# Substitutions in a Nanobody Against a DUF559 Protein

The target was a bacterial DUF559 domain-containing protein.

Target sequence, possibly a single domain: MAALYSFAFVEENMQQYNKNLKSNARRLRRDMTLQECRLWYDFLKKLPIPVYRQRMLGNYIVDFYIASKKLVIEIDGAQHQMAENRLADAERDKVLHDRGMTIKRYSNQDINRNFIAVCEDLLKTLGVTVDQMKK

Starting nanobody, numbered sequentially rather than by an antibody scheme: QVQLQESGGGLVQAGGSLRLSCAASGSISSLNMWTWYRQAPGKQREWVATMFNGRVLDYASSVEGRFTLSRDNAKNTVYLQMNSLKPEDTAVYYCNLKTESGSYWGQGTQVTVSS

This is the structural model for those sequences.
């Protein structure tokens, strides 16, 4: 079954691997890229639903996660520490998709030059209106 | 390209204060992020404080309440005011600037806090 890498399996192994990933996730939240910071502080933090940054989902760290919508948001950047995670990227995406996650990807240029369009795309995906935004 | 120059380090007694500066050459984009890191000999680099787009985001718990990050937009310069210094604060302090064009580092400034 394609679900061999389901979130249930990944979450059940969470204790053994999460010690190492937990330290890394905390450090990565402190070292967010400029584009990740822009998306978080200028938009995602203001959503009326919880958004997790640099969330550990089993053995994987995702840029942003919205559990209520099963949505993973990734910013595709050359500055991301992709080297240690590069071989796992295809497997990670398969595991997330098999669990029913939707993955939205934006480039650094999308954030730098088309930020309003990114925000509008996410509002549409989430079913959130501007009137519902915090502050 | 952008070049950063840290200054303001030196030797100070415990309980004292120092103000570090990090100046960027030329103009930088309005979307930017300044971060201070520090590294003691033989230890891993430690994050200290971050300012995103002129807003202080957070301080490391080890320095919270003692260090203050601020910016002078006219001079493309950020400052780290360090009060109530402890020997544990002894390190080379590095400034990092992220812009749309890339990530830039200064060469560091030494801070030594004597007991």
């Amino acid at each position: 079954m394609a679900a061999l890498y389901s979130f249930a399996f990944v979450e059940e192994n969470m204790q053994q691997y999460n010690k190492n990933l937990k330290s890394n996730a905390r450090r990565l939240r402190r070292d967010m890229t400029l584009q990740e910071c822009r998306l978080w502080y200028d938009f995602l933090k203001k959503l009326p639903i919880p958004v997790y940054r640099q969330r550990m989902l089993g053995n994987y760290i995702v840029d942003f996660y919205i559990a209520s919508k099963k949505l993973v948001i990734e910013i595709d950047g050359a500055q991301h520490q992709m080297a240690e995670n590069r071989l796992a990227d295809a497997e990670r995406d398969k595991v997330l998709h098999d669990r029913g996650m939707t993955i939205k990807r934006y480039s650094n240029q999308d954030i730098n030059r088309n930020f309003i369009a990114v925000c509008e795309d996410l509002l549409k995906t989430l079913g959130v209106t501007v009137d519902q935004m915090k502050k | 390209q952008v070049q950063l120059q840290e200054s303001g380090g030196g030797l100070v007694q415990a309980g004292g204060s120092l103000r570090l500066s990090c100046a960027a050459s030329g103009s930088i984009s309005s979307l930017n992020m300044w971060t201070w890191y520090r590294q003691a000999p033989g230890k891993q680099r430690e994050w200290v404080a971050t300012m995103f787009n002129g807003r202080v985001l957070d301080y490391a718990s080890s320095v919270e309440g003692r260090f203050t990050l601020s910016r002078d937009n006219a001079k493309n310069t950020v400052y780290l005011q360090m009060n109530s210094l402890k020997p544990e604060d002894t390190a080379v302090y590095y400034c990092n600037l992220k812009t749309e064009s890339g990530s830039y580092w200064g060469q560091g400034t030494q801070v030594t806090v004597s007991s």

All structures and effects on binding were computed, and none was tested experimentally.

## Histidine in place of Thr50

The first design put histidine in place of Thr50, a residue in the binder's CDR2 loop that had no consistent contact with the target. When this was modeled, the complex was destabilized, and the starting nanobody remained the running best. His50 only grazed the target's Arg30 and Tyr41, and the binder shifted. Although its Trp47 gained a hydrogen bond to the Arg30 backbone, the rigid histidine ring may have been awkward to accommodate.

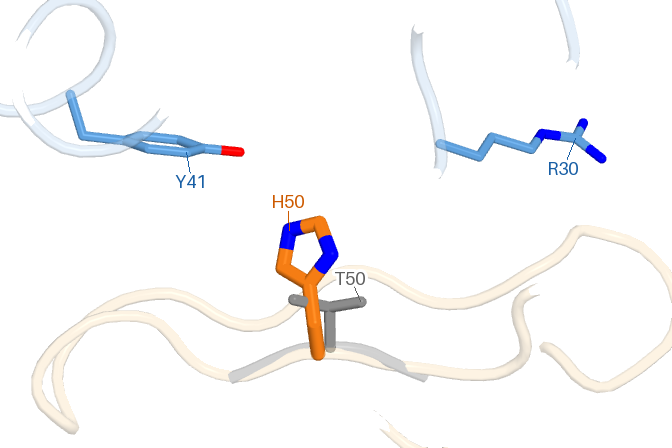
Histidine (orange) in place of Thr50 (gray), with the target's Arg30 and Tyr41 (blue). In every panel, a dashed line is a polar contact in that particular model; only those that persist from model to model count as bonds in the text.

## Methionine in place of Asp58

Asp58 in CDR2 lightly touched the target's Arg30. Methionine in its place seemed to diminish predicted affinity and was dropped. Met58 found no lasting partner. Opposite charges attract even without close packing, so the aspartate probably contributed more than its light contact suggested.

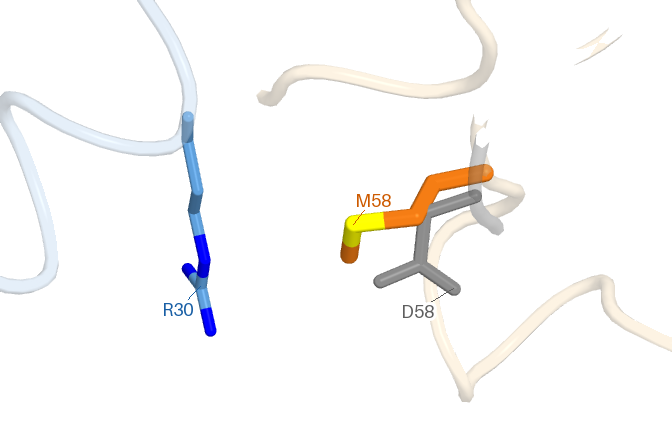
Methionine in place of Asp58, with the target's Arg30.

## Methionine in place of Phe52

Phe52 in CDR2 lay against Leu34, Cys37, Arg38 and Tyr41, along one face of a target helix. Taken on its own, methionine in its place appeared binding-neutral in the prediction, so phenylalanine stayed. The binder moved, and Met52 retained only the Cys37 and Arg38 contacts. A long, flexible, nonpolar chain could apparently adapt well enough to stand in for the ring.

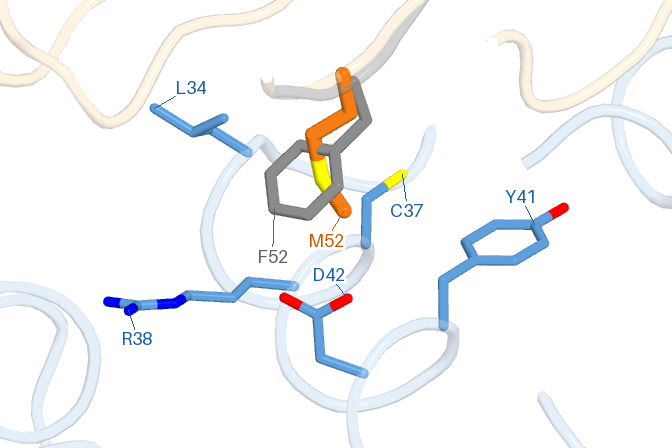
Methionine in place of Phe52, with the target's Leu34, Cys37, Arg38, Tyr41 and Asp42.

## Leucine in place of Asp58

This design had leucine in place of Asp58, the binder's acidic neighbor of target Arg30. The modeled complex was destabilized, and the substitution was set aside. The binder could not be placed reliably, leaving its contacts unknown, but loss of the negative charge was again a plausible cause.

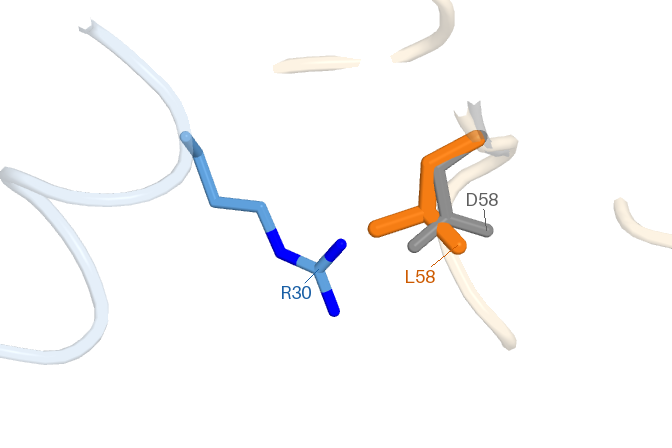
Leucine in place of Asp58, with the target's Arg30.

## Phenylalanine in place of Met33

Met33 in the binder's CDR1 loop rested against the target's Leu34 and Cys37. Phenylalanine in its place seemed to diminish predicted affinity sharply and was rejected. No dependable arrangement of the complex emerged. Both side chains are hydrophobic, which pointed to shape: a broad ring may not have fitted where a slender chain did.

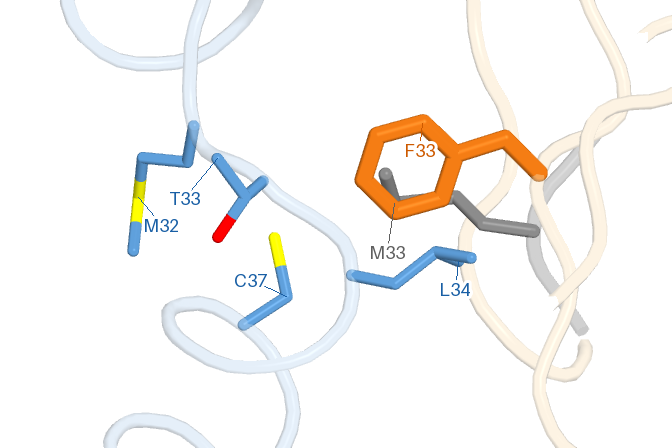
Phenylalanine in place of Met33, with the target's Met32, Thr33, Leu34 and Cys37.

## Isoleucine in place of Phe52, glutamine in place of Leu57

Two CDR2 substitutions came together: isoleucine in place of Phe52, which covered the target helix from Leu34 to Tyr41, and glutamine in place of Leu57, which also met Tyr41. As a pair, they appeared to disfavor predicted binding strongly, and neither was kept. The binder's position was uncertain. Both could have weakened the nonpolar packing around Tyr41, but their effects could not be separated.

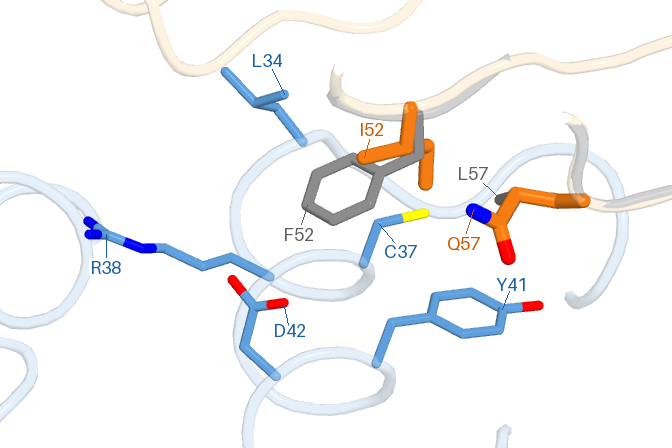
Isoleucine in place of Phe52 and glutamine in place of Leu57, with the target's Leu34, Cys37, Arg38 and Tyr41.

## Valine in place of Phe52

Valine in place of Phe52 changed only the binder's ring on the target helix. When it was modeled, the complex was greatly destabilized, and the running best stood. No trustworthy contacts could be assigned. Since methionine had been tolerated, a ring was not essential; valine was probably too short, or branched too near the backbone, to cover the same surface.

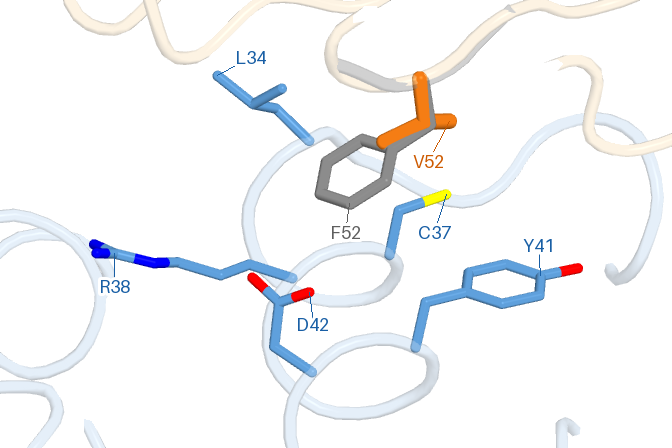
Valine in place of Phe52, with the target's Leu34, Cys37, Arg38, Tyr41 and Asp42.

## Glutamine in place of Asp58

Glutamine in place of the binder's Asp58 put a polar but neutral group near target Arg30. It seemed to diminish computed affinity and was not retained. The binder shifted, and Gln58 made no persistent contact. Alongside methionine and leucine, this suggested that the position needed negative charge and that polarity alone fell short.

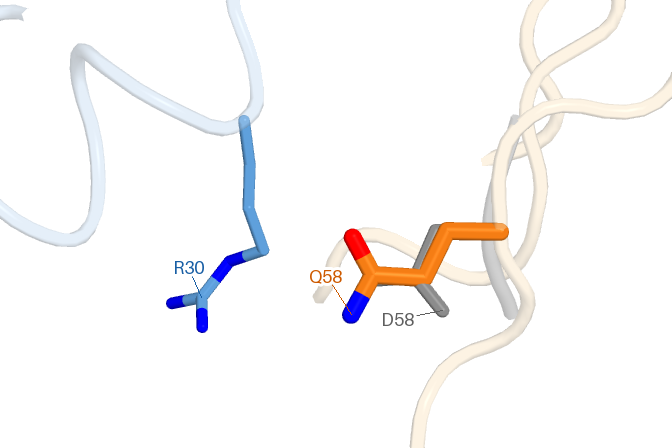
Glutamine in place of Asp58, with the target's Arg30.

## Valine in place of Leu31 and Leu57

This design put valine in place of both Leu31, a CDR1 residue touching the target's Leu34 and Arg38, and Leu57, which touched the target's Tyr41. Together, the substitutions appeared binding-neutral in the model, and the leucines stayed. Each valine kept its predecessor's partners as the binder repositioned, suggesting that a smaller hydrophobic group sufficed at these sites.

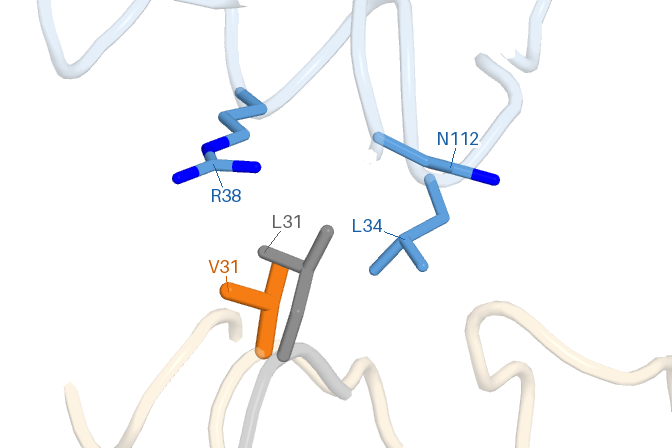
Valine in place of Leu31, with the target's Leu34, Arg38 and Asn112.

## Tyrosine in place of Phe52

Tyrosine in place of Phe52 added a hydroxyl to the binder's ring against target Leu34, Cys37, Arg38 and Tyr41. When this was modeled, the complex was stabilized, and the design became the running best. The binder adjusted its position, with Tyr52 preserving that packing and forming a hydrogen bond to the target's Asp42. A carboxylate is a good acceptor for a phenolic hydroxyl, so this bond likely explained the gain.

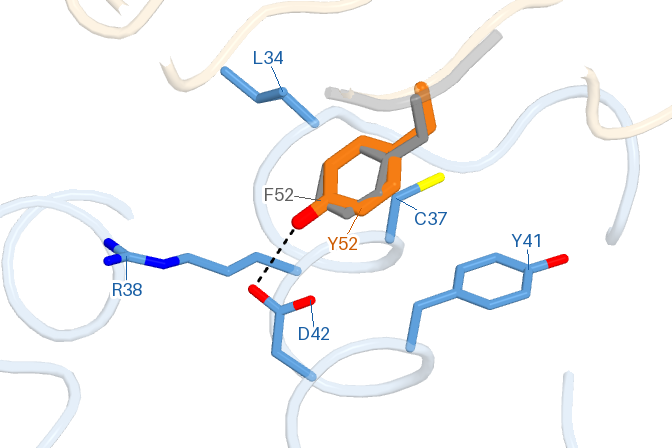
Tyrosine in place of Phe52, with the target's Leu34, Cys37, Arg38, Tyr41 and Asp42.

## Tyrosine in place of Leu57, isoleucine in place of Thr99

The binder next received tyrosine in place of Leu57, which leaned on target Tyr41, and isoleucine in place of Thr99, a CDR3 residue that brushed target Leu34. The pair seemed to diminish predicted affinity and was discarded. Ile99 still only brushed Leu34, while Tyr57 had no stable contact. The binder shifted, bringing its Val56 onto Tyr41 and drawing its Tyr52 off Leu34. Bulk at position 57 may have caused the rearrangement, though neither substitution was examined alone.

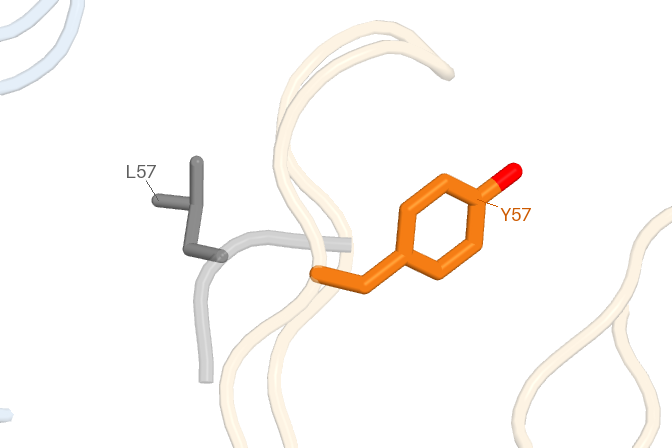
Tyrosine in place of Leu57 on the binder.

## Valine in place of Glu100

Glu100 in CDR3 sat against the target's Asn112. Taken on its own, valine in its place appeared neutral for predicted binding, and glutamate stayed. Val100 made the same contact, which therefore probably did not depend on charge.

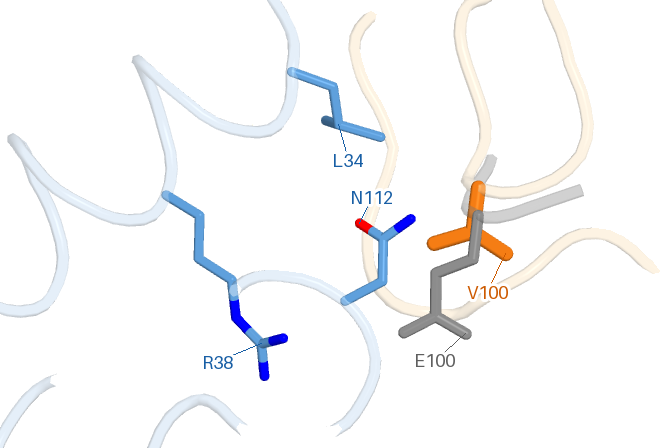
Valine in place of Glu100, with the target's Leu34, Arg38 and Asn112.

## Tryptophan in place of Leu31, glutamine in place of Tyr52

Here the binder carried tryptophan in place of Leu31, which met target Leu34 and Arg38, and glutamine in place of Tyr52, which covered the helix and bonded to target Asp42. The modeled complex was severely destabilized, and both were dropped. No convincing binding orientation was found. Crowding at position 31, lost hydrophobic surface at position 52, or both could have been responsible.

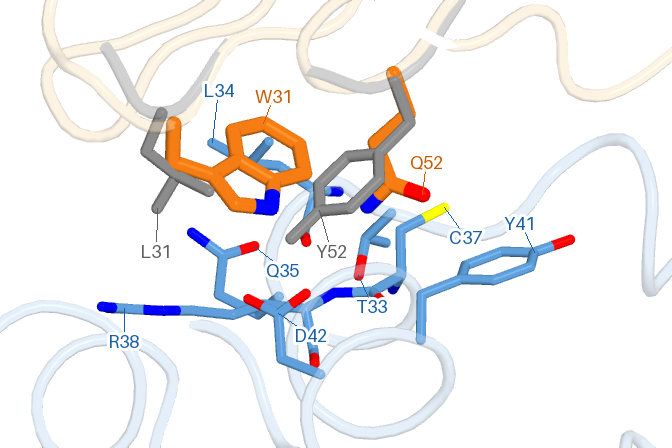
Tryptophan in place of Leu31 and glutamine in place of Tyr52, with target residues including Leu34, Arg38, Tyr41 and Asp42.

## Leucine in place of Asn32

Asn32 in CDR1 made only glancing contact with the target's Leu34. Leucine in its place seemed to leave predicted affinity intact and was not adopted. Leu32 was equally peripheral, probably burying too little surface to matter. Elsewhere, the binder's Asp58 came against target Arg29 without evident benefit.

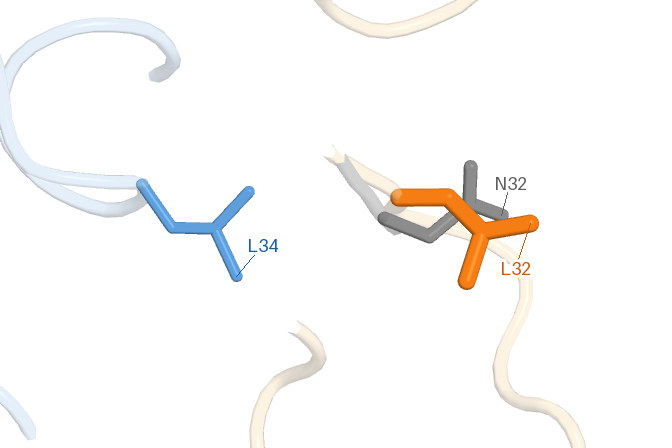
Leucine in place of Asn32, with the target's Leu34.

## Leucine in place of Tyr52, tryptophan in place of Asp58

This design combined leucine in place of Tyr52, the binder's link to the target helix and its Asp42, with tryptophan in place of Asp58, beside target Arg30. Jointly, they appeared to disfavor binding heavily in the prediction, and the running best was unchanged. The geometry of the complex was unresolved. A ring, a hydrogen bond donor and a negative charge had gone at once, and any of these losses might have contributed.

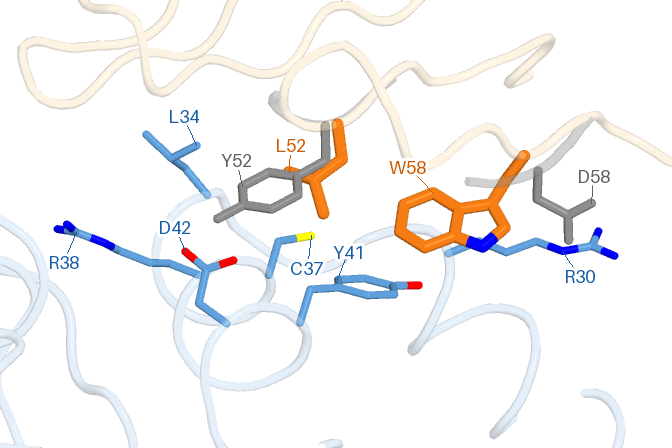
Leucine in place of Tyr52 and tryptophan in place of Asp58, with target residues including Arg30, Leu34, Tyr41 and Asp42.

## Leucine in place of Met33, glutamine in place of Thr50

In the running best, Met33 contacted target Thr33, Leu34 and Cys37, while Thr50 skimmed target Arg30. When leucine in place of Met33 and glutamine in place of Thr50 were modeled together, the complex was stabilized, and both were carried forward. Leu33 held on to Leu34 and Cys37, Gln50 still skimmed Arg30, and the binder's Trp47 gained a hydrogen bond to the Arg30 backbone. That bond had also appeared with His50, so the contacts did not clearly explain the gain, and neither substitution could be credited alone.

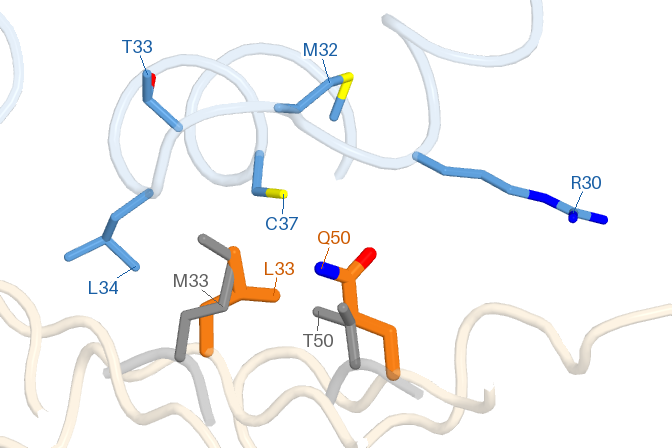
Leucine in place of Met33 and glutamine in place of Thr50, with the target's Arg30, Met32, Thr33, Leu34 and Cys37.

## Phenylalanine in place of Tyr52

Phenylalanine in place of Tyr52 removed the binder's hydroxyl that bonded to target Asp42. This seemed to diminish predicted affinity, so tyrosine stayed. Phe52 still lay against the target's Leu34, Cys37, Arg38 and Tyr41 but no longer reached Asp42, supporting the inference that the hydrogen bond gave tyrosine its advantage.

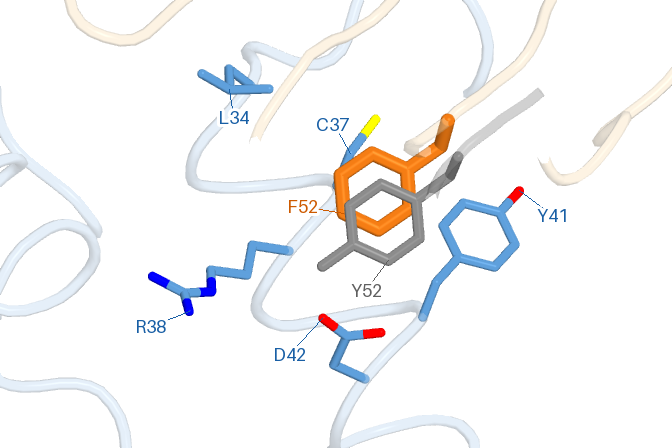
Phenylalanine in place of Tyr52, with the target's Leu34, Cys37, Arg38, Tyr41 and Asp42.

## Aspartate in place of Tyr59

Tyr59 in CDR2 had only marginal contact with the target's Arg30. Taken on its own, aspartate in its place appeared to favor predicted binding, and the design became the running best. Asp59 formed a hydrogen bond through its backbone to target Arg29. As the binder shifted, its Leu33 reached target Thr33, its Trp47 met Arg29, and its Tyr37 hydrogen-bonded to target Asp31. In exchange, Arg30 lost its backbone bond with Trp47 and a salt bridge with the binder's Asp58.

A backbone bond does not require an aspartate, so the side chain may have helped indirectly, by permitting the shift or by adding negative charge near the arginines.

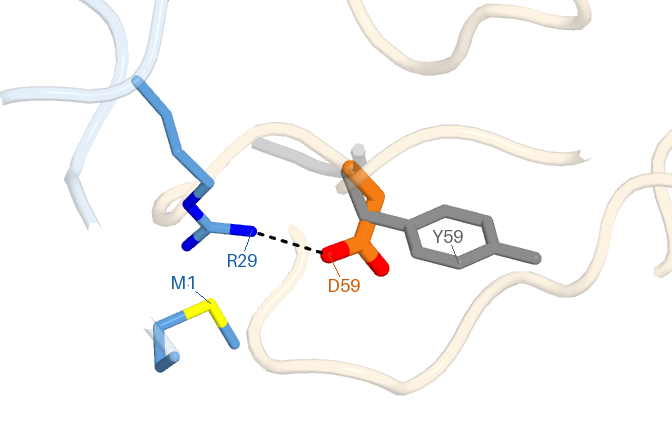
Aspartate in place of Tyr59, with the target's Met1 and Arg29.

## The resulting nanobody

The best design overall carried leucine in place of Met33, glutamine in place of Thr50, tyrosine in place of Phe52 and aspartate in place of Tyr59. It was predicted to bind far better than the starting nanobody, and its interface was modeled with confidence.

Final sequence: QVQLQESGGGLVQAGGSLRLSCAASGSISSLNLWTWYRQAPGKQREWVAQMYNGRVLDDASSVEGRFTLSRDNAKNTVYLQMNSLKPEDTAVYYCNLKTESGSYWGQGTQVTVSS

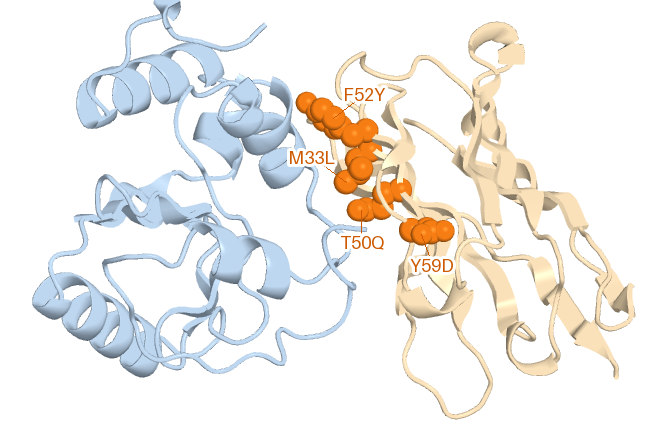
The whole final complex, with the target in pale blue, the binder in pale orange and the side chains that differ from the start as orange spheres.

## What the predictions favored for this target

Against the target helix, the predictions favored tyrosine at binder position 52, where the ring covered Leu34, Cys37, Arg38 and Tyr41 and the hydroxyl reached Asp42. Around it, they favored moderately sized aliphatic side chains: leucine or valine at binder positions 31 and 57, and leucine at 33, whose benefit was seen only together with Gln50.

Against the target loop from Arg29 to Thr33, they favored aspartates at binder positions 58 and 59, probably to complement the arginines. The framework took part as well, with Trp47 lying along target Arg29, Arg30 and Asp31, and Tyr37 bonding to Asp31. In the final model, the binder's Gln50 also touched Asp31 and hydrogen-bonded to the backbone of target Met32.

Binder positions 32 and 100 each tolerated a hydrophobic substitution without gain. The binder's Arg55 began in a salt bridge with target Asp42 but ended against target Tyr41, near the like charge of Lys45; it was never varied, so its contribution remained unknown.

The predictions argued against valine at binder position 52, phenylalanine at 33, histidine at 50 and neutral residues at 58. Large aromatics at 31 and 57, and isoleucine, leucine or glutamine at 52, were also suspect, although each was tried only alongside another substitution.